Q: The target is the DNA-directed RNA polymerase subunit Rpo11 from Candidatus Aenigmatarchaeota archaeon, and the binder is a nanobody. Residues are numbered sequentially along each chain as shown.
Target sequence: MNVKVLEDKKEKLLLEFEDETETITNLLATQIWNEKGEAAAVRDHPFIENPKLVVIGRNPKRLLTKASTALEEQCDEFKEKFRRALEK
Starting binder sequence: QVQLVETGGGSVQAGDSLTLSCAASERTDRLLYMGWYRQVPGKEREPVAALNVGVGILNYADSVEGRFTISRDNAKNTMYLRMSSLKPEDTAVYYCAAIYEEGEYDYWRYWGQGTQVTVSS

In silico complex, binder last:
Amino acid sequence: MNVKVLEDKKEKLLLEFEDETETITNLLATQIWNEKGEAAAVRDHPFIENPKLVVIGRNPKRLLTKASTALEEQCDEFKEKFRRALEK
Amino acid sequence: QVQLVETGGGSVQAGDSLTLSCAASERTDRLLYMGWYRQVPGKEREPVAALNVGVGILNYADSVEGRFTISRDNAKNTMYLRMSSLKPEDTAVYYCAAIYEEGEYDYWRYWGQGTQVTVSS
Repeated sequence: MNVKVLEDKKEKLLLEFEDETETITNLLATQIWNEKGEAAAVRDHPFIENPKLVVIGRNPKRLLTKASTALEEQCDEFKEKFRRALEK
Repeated sequence: QVQLVETGGGSVQAGDSLTLSCAASERTDRLLYMGWYRQVPGKEREPVAALNVGVGILNYADSVEGRFTISRDNAKNTMYLRMSSLKPEDTAVYYCAAIYEEGEYDYWRYWGQGTQVTVSS
């Protein structure tokens, strides 16, 4: 996964994700919503263009960081629950 | 430039239903995101429901999940918030917001002016 910054403004961040599907942008957009932020997942031409994420708000980098951390915590929770299920 | 107009607010009793509408004044730009927010005086505006249009993802605040439904009429460029089983805690000014693509890499967020919803016990 390679991340390109297409726009970096005070209240707008636009990212492009190389070598990825819409899955990463959809996950991040949903998680930014959970962090009370606003984001749109964009993929204009699915066979030609990479997925993009626009984050809009007062501090979009902080929102993205919080969202990424929350996703990491969700993965940790899954691993623990899965491990416990195997022990039964 | 897009202008958003909310309608459908009003005063109702607890347990009633109410449907809010958010209509955009222009259709020429591509809509990427629509959301509903609410604000009680003295508090921060909080998210209620959202639709990530391009990918079809729906999000709801925990406090309204199962009671509120966001939907869209693609032909009319109008978003709706159907609110059922209303509670006094749902009393707020409700705002719609949208993110449009107005040109290549030209994304803008617009807010409506708000509509009051009052729920009496």
Structures and outcomes alike are computed here, not measured, and real binding may differ. The first step takes the starting design as the parent and applies Tyr33Phe/Glu101Gln/Tyr105Gly, one substitution in CDR1 and two in CDR3. Does this variant enhance binding to the target?

A: No, it is predicted to reduce binding, so the starting design remains the parent. There, the binder's Tyr33 lies against the target's Glu38, Glu101 sits close to Asp44 with the same negative charge, and Tyr105 covers Leu6, Leu14 and Lys52. The model finds no reliable placement for the three new residues. Glycine has no side chain to cover that patch, which may contribute, but the three changes cannot be separated.

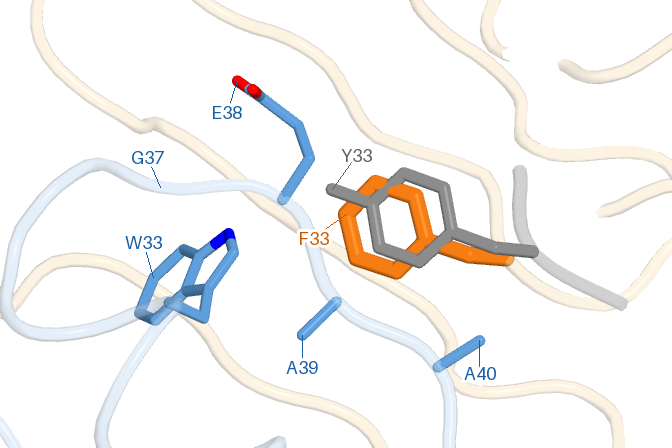
Tyr33Phe close up, with the old side chain in gray, the new one in orange and target residues including Trp33, Glu38 and Ala39 in blue. Only one of the repeated predictions is pictured each time, with dashes for its possible hydrogen bonds; a bond that most other predictions lack is treated as absent in the text.

Q: Next, Asn59Arg/Tyr105Asp/Arg109Tyr, with position 59 in CDR2 and the other two in CDR3. Is it correct to say that this variant outperforms the parent?

A: Incorrect; it is predicted to underperform, and the parent stays. In the parent, Asn59 rests on the target's Trp33, Tyr105 covers Leu6, Leu14 and Lys52, and Arg109 pairs its charge with Glu38 while also touching Ile56. None of the replacements is placed with confidence. One plausible factor is that Asp105 puts a small charged group where an aromatic ring had covered two leucines, though the blame cannot be assigned to one change.

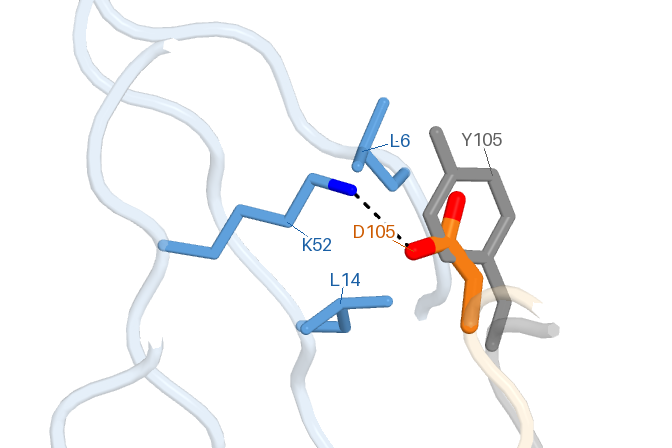
Tyr105Asp beside the target's Leu6, Leu14 and Lys52.

Q: Would Tyr105Leu/Tyr107Phe/Arg109Leu, all in CDR3, weaken or strengthen the binder's grip?

A: Strengthen it, according to the prediction, and this triple variant becomes the parent. Leu105 keeps only Lys52 of the old tyrosine's contacts. Phe107 retains everything Tyr107 had: a hydrogen bond from its own backbone to Lys12, and packing on Leu14, Val42 and Val54. Leu109 still touches Glu38 and Ile56 but gives up the salt bridge to Glu38. Nearby, Ile99 gains contact with Glu38 and Ala39, and Trp111 with Glu38. A greasier loop may suit this largely nonpolar strand surface, but the three substitutions arrive together and share the credit.

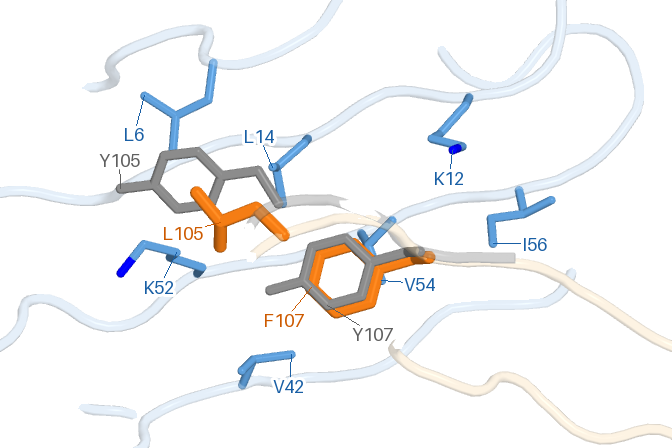
Tyr107Phe and Tyr105Leu near the target's Leu14, Val42, Lys52 and Val54.

Q: Were the binder to carry Asn52Gln in CDR2, how would it fare relative to the parent?

A: Likely better, by the model's estimate, and it is carried forward. In the parent, Asn52 makes only light contact with Asn26, Ala29, Ala40 and Ala41. Gln52 hydrogen-bonds through its side chain to the backbone of Ala39 and Ala41 on the target's strand. The same amide group on a longer arm probably reaches that backbone more easily. As a single change, this one earns its own credit.

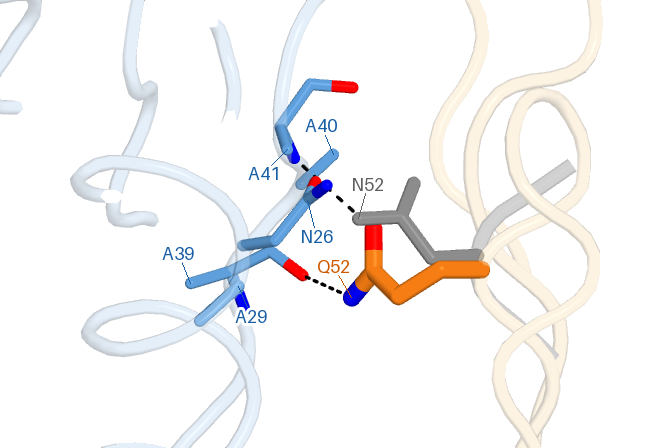
Asn52Gln beside the target's Asn26, Ala29, Ala39, Ala40 and Ala41.

Q: Does Tyr33Asp in CDR1 enhance binding?

A: No, it is predicted to reduce binding, and the parent is kept. Tyr33 now packs on the target's Trp33, whereas Asp33 only grazes Ala39 and Ala40. Gln52 also swaps its hydrogen bonds to the backbone of Ala39 and Ala41 for one to Thr30. The likely reason is the loss of an aromatic ring next to a tryptophan, replaced by a small, charged side chain that cannot cover it.

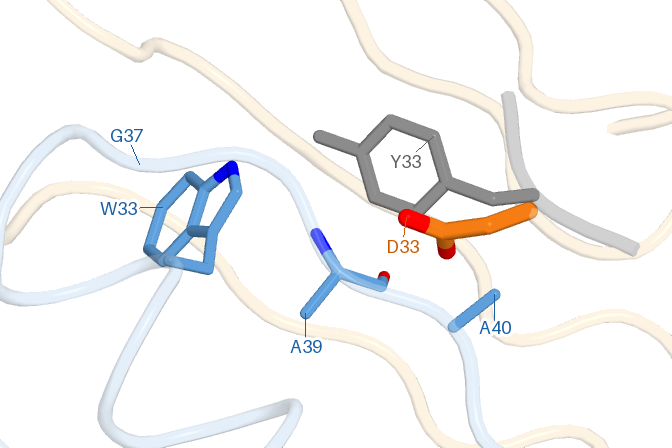
Tyr33Asp near the target's Trp33, Gly37, Ala39 and Ala40.

Q: Is it correct that Val55Asn/Ile99Phe/Phe107Tyr, one substitution in CDR2 and two in CDR3, outperforms the parent?

A: Incorrect; it is predicted to do far worse, so the parent stands. Val55 packs on the target's Asn26, and Asn55 hydrogen-bonds to it instead. Ile99 touches Glu38, Ala39, Ala40 and Ile56; Phe99 loses Glu38 and picks up Val54. Tyr107 keeps all of Phe107's contacts. So the contacts look nearly as good as before and do not explain the large drop, nor do they show which change is responsible.

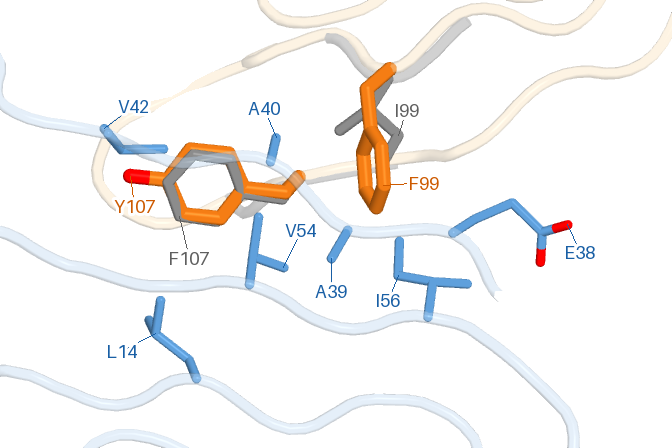
Phe107Tyr and Ile99Phe near the target's Leu14, Glu38, Ala40, Val54 and Ile56.

Q: Would Gln52Pro in CDR2 weaken or strengthen the grip?

A: Weaken it, and by a large margin, in the prediction; the parent keeps Gln52. The glutamine's two hydrogen bonds to the backbone of Ala39 and Ala41 vanish, and Pro52 has no lasting contact of its own. Ile57 also comes away from the target's Asn26, while Tyr33 gains a hydrogen bond to Trp33. Proline's side chain has no polar group with which to replace the lost bonds, which probably accounts for much of the damage.

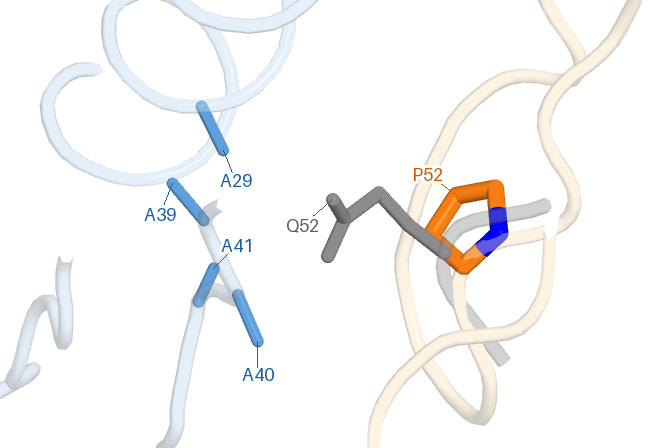
Gln52Pro beside the target's Ala29, Ala39, Ala40 and Ala41.

Q: How would Val55Asp/Ile99Leu/Phe107Trp, again spanning CDR2 and CDR3, fare relative to the parent?

A: Likely far worse, the model suggests, and the parent does not change. The residues replaced are Val55 on Asn26, Ile99 on Glu38, Ala39, Ala40 and Ile56, and Phe107 among Leu14, Val42 and Val54. The new side chains have no dependable modelled position, so there are no contacts to compare. The bulk of tryptophan at 107 may be hard to accommodate, but no single change can be singled out.

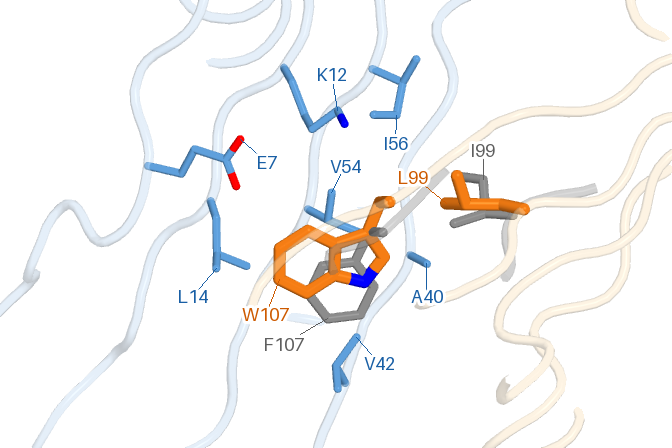
Phe107Trp and Ile99Leu near the target's Leu14, Ala40, Val42, Val54 and Ile56.

Q: Does Ile99Val in CDR3 enhance binding?

A: No, the prediction is reduced binding, and Ile99 stays in the parent. The isoleucine packs on Glu38, Ala39, Ala40 and Ile56, while Val99 keeps only Ala40 and Ile56. Valine is one carbon shorter, so it probably covers less of the strand. This single change suggests that even a small trim at 99 is costly.

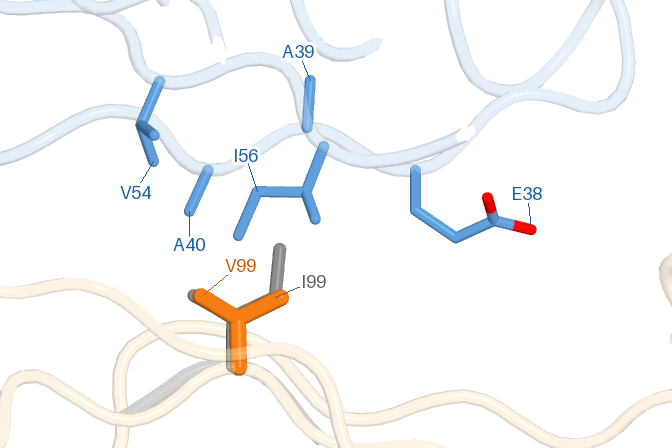
Ile99Val beside the target's Glu38, Ala39, Ala40 and Ile56.

Q: Consider Gln52Asn/Trp108Tyr/Leu109Arg, one substitution in CDR2 and two in CDR3. Does it outperform the parent?

A: It does not; it is predicted to underperform, and the parent is retained. Asn52 here matches Gln52's hydrogen bonds to the backbone of Ala39 and Ala41. Position 108 touches the target only lightly before and after. Arg109 keeps Leu109's packing on Glu38 and Ile56, adds a salt bridge to Glu38, and hydrogen-bonds to the backbone of Ile56. On contacts alone this looks like a gain, so they do not explain the result. One possibility is the cost of stripping water from a charged arginine.

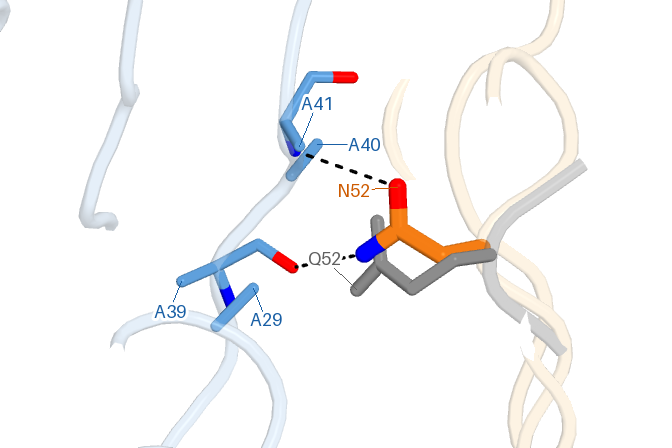
Gln52Asn beside the target's Ala29, Ala39, Ala40 and Ala41.

Q: Would Ala50Phe/Gly54Lys/Leu109Arg, two substitutions in CDR2 and one in CDR3, weaken or strengthen the grip?

A: Weaken it greatly, as modelled; none of the three is adopted. Ala50 packs on the target's Trp33, and Phe50 reaches Thr30 as well. Lys54 lies only loosely near Asp44, much as Gly54 did near Arg43. Arg109 again pairs with Glu38 while still touching Ile56. Gln52, however, loses its hydrogen bond to the backbone of Ala41. A large ring in place of alanine may disturb the neighboring loop, but the trio does not isolate that effect.

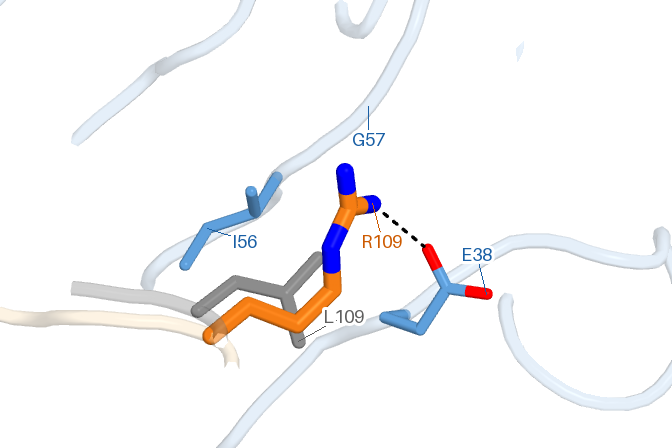
Leu109Arg beside the target's Glu38, Ile56 and Gly57.

Q: Were the binder to carry Phe107Val in CDR3, how would it compare with the parent?

A: Likely worse, on the model's reckoning, and Phe107 is kept. Val107 still makes the hydrogen bond from its backbone to Lys12 and packs on Val42 and Val54, but it no longer reaches Leu14. Elsewhere, Gln52 loses its bond to the backbone of Ala41, and Glu104 comes close to the like-charged Glu49. The smaller side chain probably leaves part of the nonpolar patch uncovered.

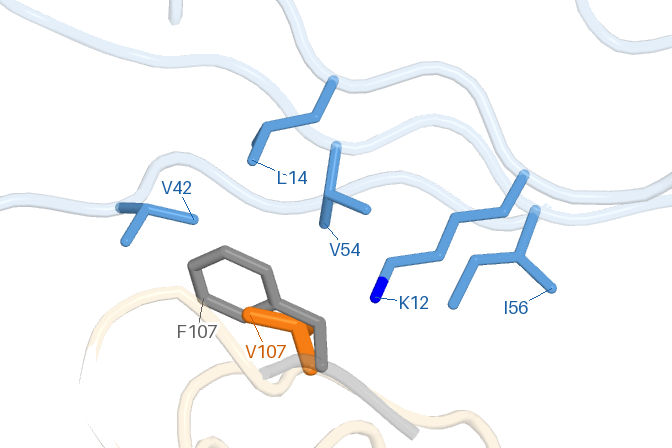
Phe107Val among the target's Lys12, Leu14, Val42 and Val54.

Q: Does Leu32Val/Tyr33Ile/Val55Ile, two substitutions in CDR1 and one in CDR2, enhance binding?

A: No, it is predicted to reduce binding severely, and the parent remains. Its Leu32 packs on Ala40, Tyr33 on the target's Trp33, and Val55 on Asn26. The model cannot place the replacements with any certainty. Losing the aromatic ring at 33 is a plausible contributor, since isoleucine cannot stack on a tryptophan as a ring can, but the three changes remain entangled.

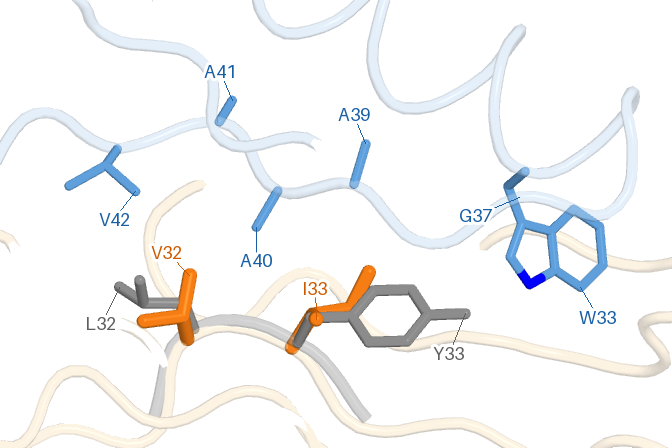
Tyr33Ile and Leu32Val near the target's Trp33, Ala39, Ala40 and Val42.

Q: Is it correct to say that Gly54Arg in CDR2 outperforms the parent?

A: Incorrect; the two are predicted to be about on par, and the parent keeps Gly54. The glycine only brushes Arg43. Arg54 forms a salt bridge with Asp44, and Asp106 elsewhere forms one with Lys12. Two new charge pairs with no net benefit suggest that the gain is offset, perhaps by the cost of removing water from the charged groups.

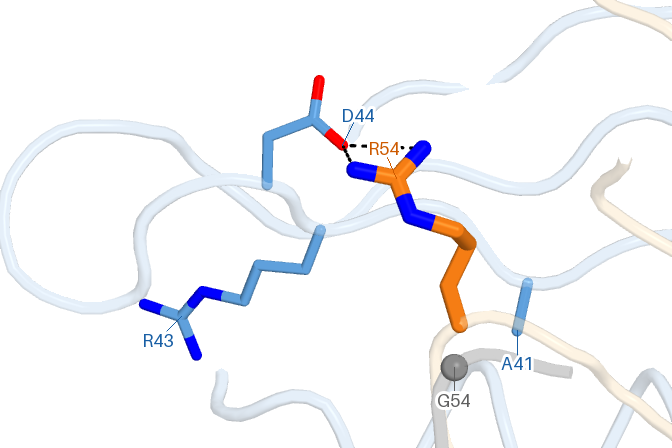
Gly54Arg beside the target's Ala41, Arg43 and Asp44.

Q: Would Gln52Tyr in CDR2 weaken or strengthen the grip?

A: Weaken it, the model predicts, so Gln52 stays. Tyr52 gives up the hydrogen bonds to the backbone of Ala39 and Ala41. It bonds to the backbone of Ala29 instead and packs on Ala29 and Thr30, shifting from the strand to a helix. Tyr33 also gains a hydrogen bond to the target's Trp33. The bulky ring probably cannot stand in for glutamine's slim amide at the strand, and the new contacts do not make up for it.

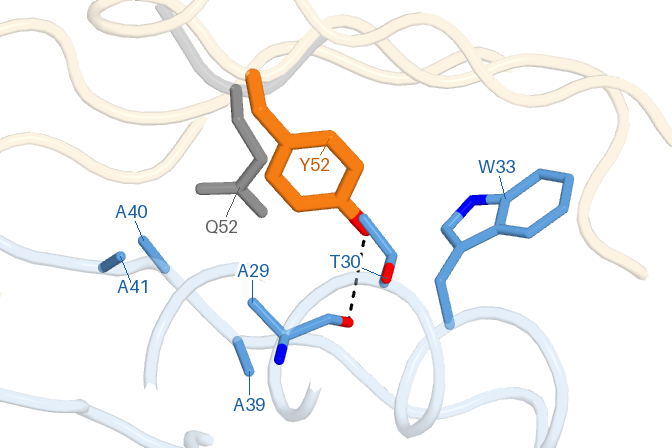
Gln52Tyr near the target's Ala29, Thr30, Ala39 and Ala41.

Q: How would Val55Ser in CDR2 fare relative to the parent?

A: Likely better, in the model's view, and it becomes the new parent. Val55 packs on the target's Asn26, while Ser55 makes only slight contact there. The contacts therefore do not explain the gain. Serine is smaller and more polar, which may suit a spot facing a polar asparagine, but that is a tentative reading.

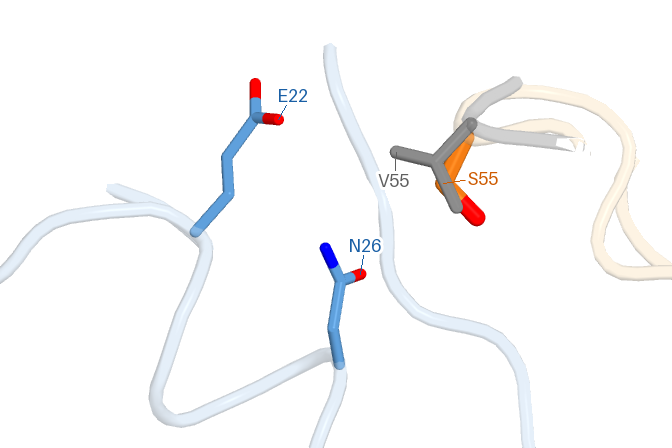
Val55Ser beside the target's Glu22 and Asn26.

Q: Tyr33Asp returns, now in the parent with Ser55. Does it enhance binding this time?

A: No, binding is again predicted to fall, and Tyr33 is retained. As before, packing on the target's Trp33 gives way to faint contact with Ala39 and Ala40, and Gln52 trades its bonds to the backbone of Ala39 and Ala41 for one to Thr30. Trp111 also loses Glu38 this time. The same result in two parents strengthens the inference that aspartate is a poor partner for the tryptophan.

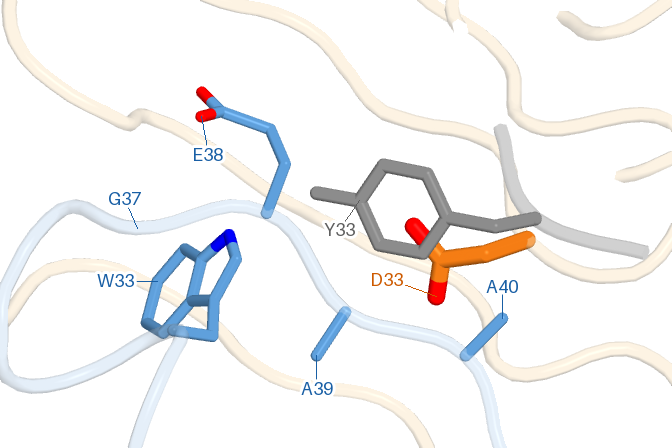
Tyr33Asp, in the parent with Ser55, near the target's Trp33, Glu38, Ala39 and Ala40.

Q: Is Leu109Val in CDR3 an improvement on the parent?

A: No; it is predicted to underperform, and Leu109 stays. The leucine packs on Glu38 and Ile56, but Val109 touches only Ile56. The shorter side chain probably falls short of Glu38, much as Val99 did.

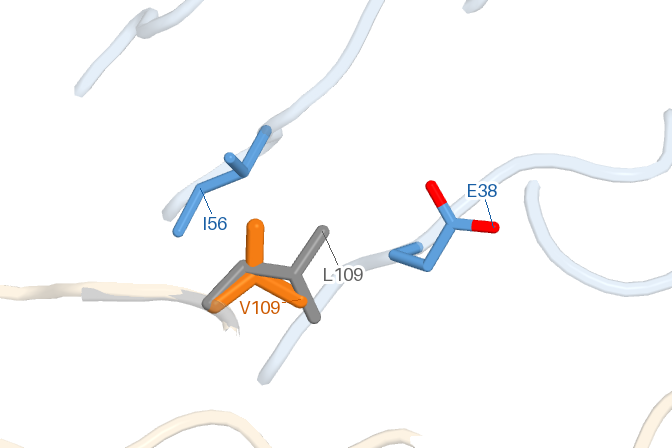
Leu109Val beside the target's Glu38 and Ile56.

Q: Would Asn59Arg/Phe107Tyr/Leu109Phe, one substitution in CDR2 and two in CDR3, weaken or strengthen the grip?

A: Weaken it, with a large predicted loss, and the parent is unchanged. Arg59 keeps the target's Trp33 and adds packing on Thr30 and a hydrogen bond to Asn34. Tyr107 and Phe109 hold the same contacts as the residues they replace. Only Trp111 lets go of Glu38. That seems too little to explain so large a drop, and the culprit cannot be identified.

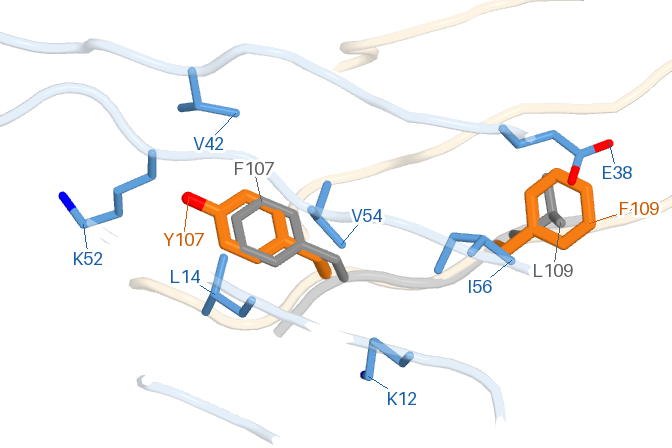
Phe107Tyr and Leu109Phe near the target's Leu14, Glu38, Val42, Val54 and Ile56.

Q: Which design stands best after all these steps?

A: The parent with Ser55, which carries Asn52Gln/Val55Ser/Tyr105Leu/Tyr107Phe/Arg109Leu relative to the start. It is predicted to bind far better than the starting design, with a confidently modelled interface.
Final binder sequence: QVQLVETGGGSVQAGDSLTLSCAASERTDRLLYMGWYRQVPGKEREPVAALQVGSGILNYADSVEGRFTISRDNAKNTMYLRMSSLKPEDTAVYYCAAIYEEGELDFWLYWGQGTQVTVSS

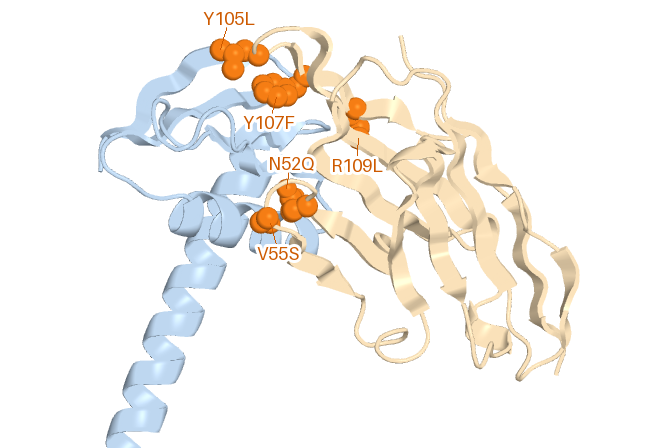
The whole final complex, with the target in pale blue, the binder in pale orange and the side chains that differ from the start as orange spheres.

Q: What, then, does this target want from a binder?

A: The predictions favor a snug, mostly nonpolar CDR3 against the target's strands. Position 107 favors phenylalanine over the smaller valine, and its backbone holds Lys12. Isoleucine at 99 and leucine at 109 each beat valine when tested alone. Leucine at 105 came in with two other changes, so its own share is unknown. Arginine at 109 adds a salt bridge to Glu38, yet every later variant that restores it is predicted to be worse, always in company with other changes.

In CDR2, position 52 wants a slim side chain with an amide long enough to reach the backbone of Ala39 and Ala41. Glutamine does this; proline and tyrosine do not. Position 55 favors serine over valine, for reasons the contacts leave open. In CDR1, position 33 favors tyrosine against the target's Trp33, and aspartate is best avoided.

More generally, the predictions advise against trimming the nonpolar side chains that cover the strands, and against trusting an added charge pair to help: Arg54 gains one and ends level. Contacts are a guide, not a verdict, since several variants keep nearly all of theirs and are still predicted to lose.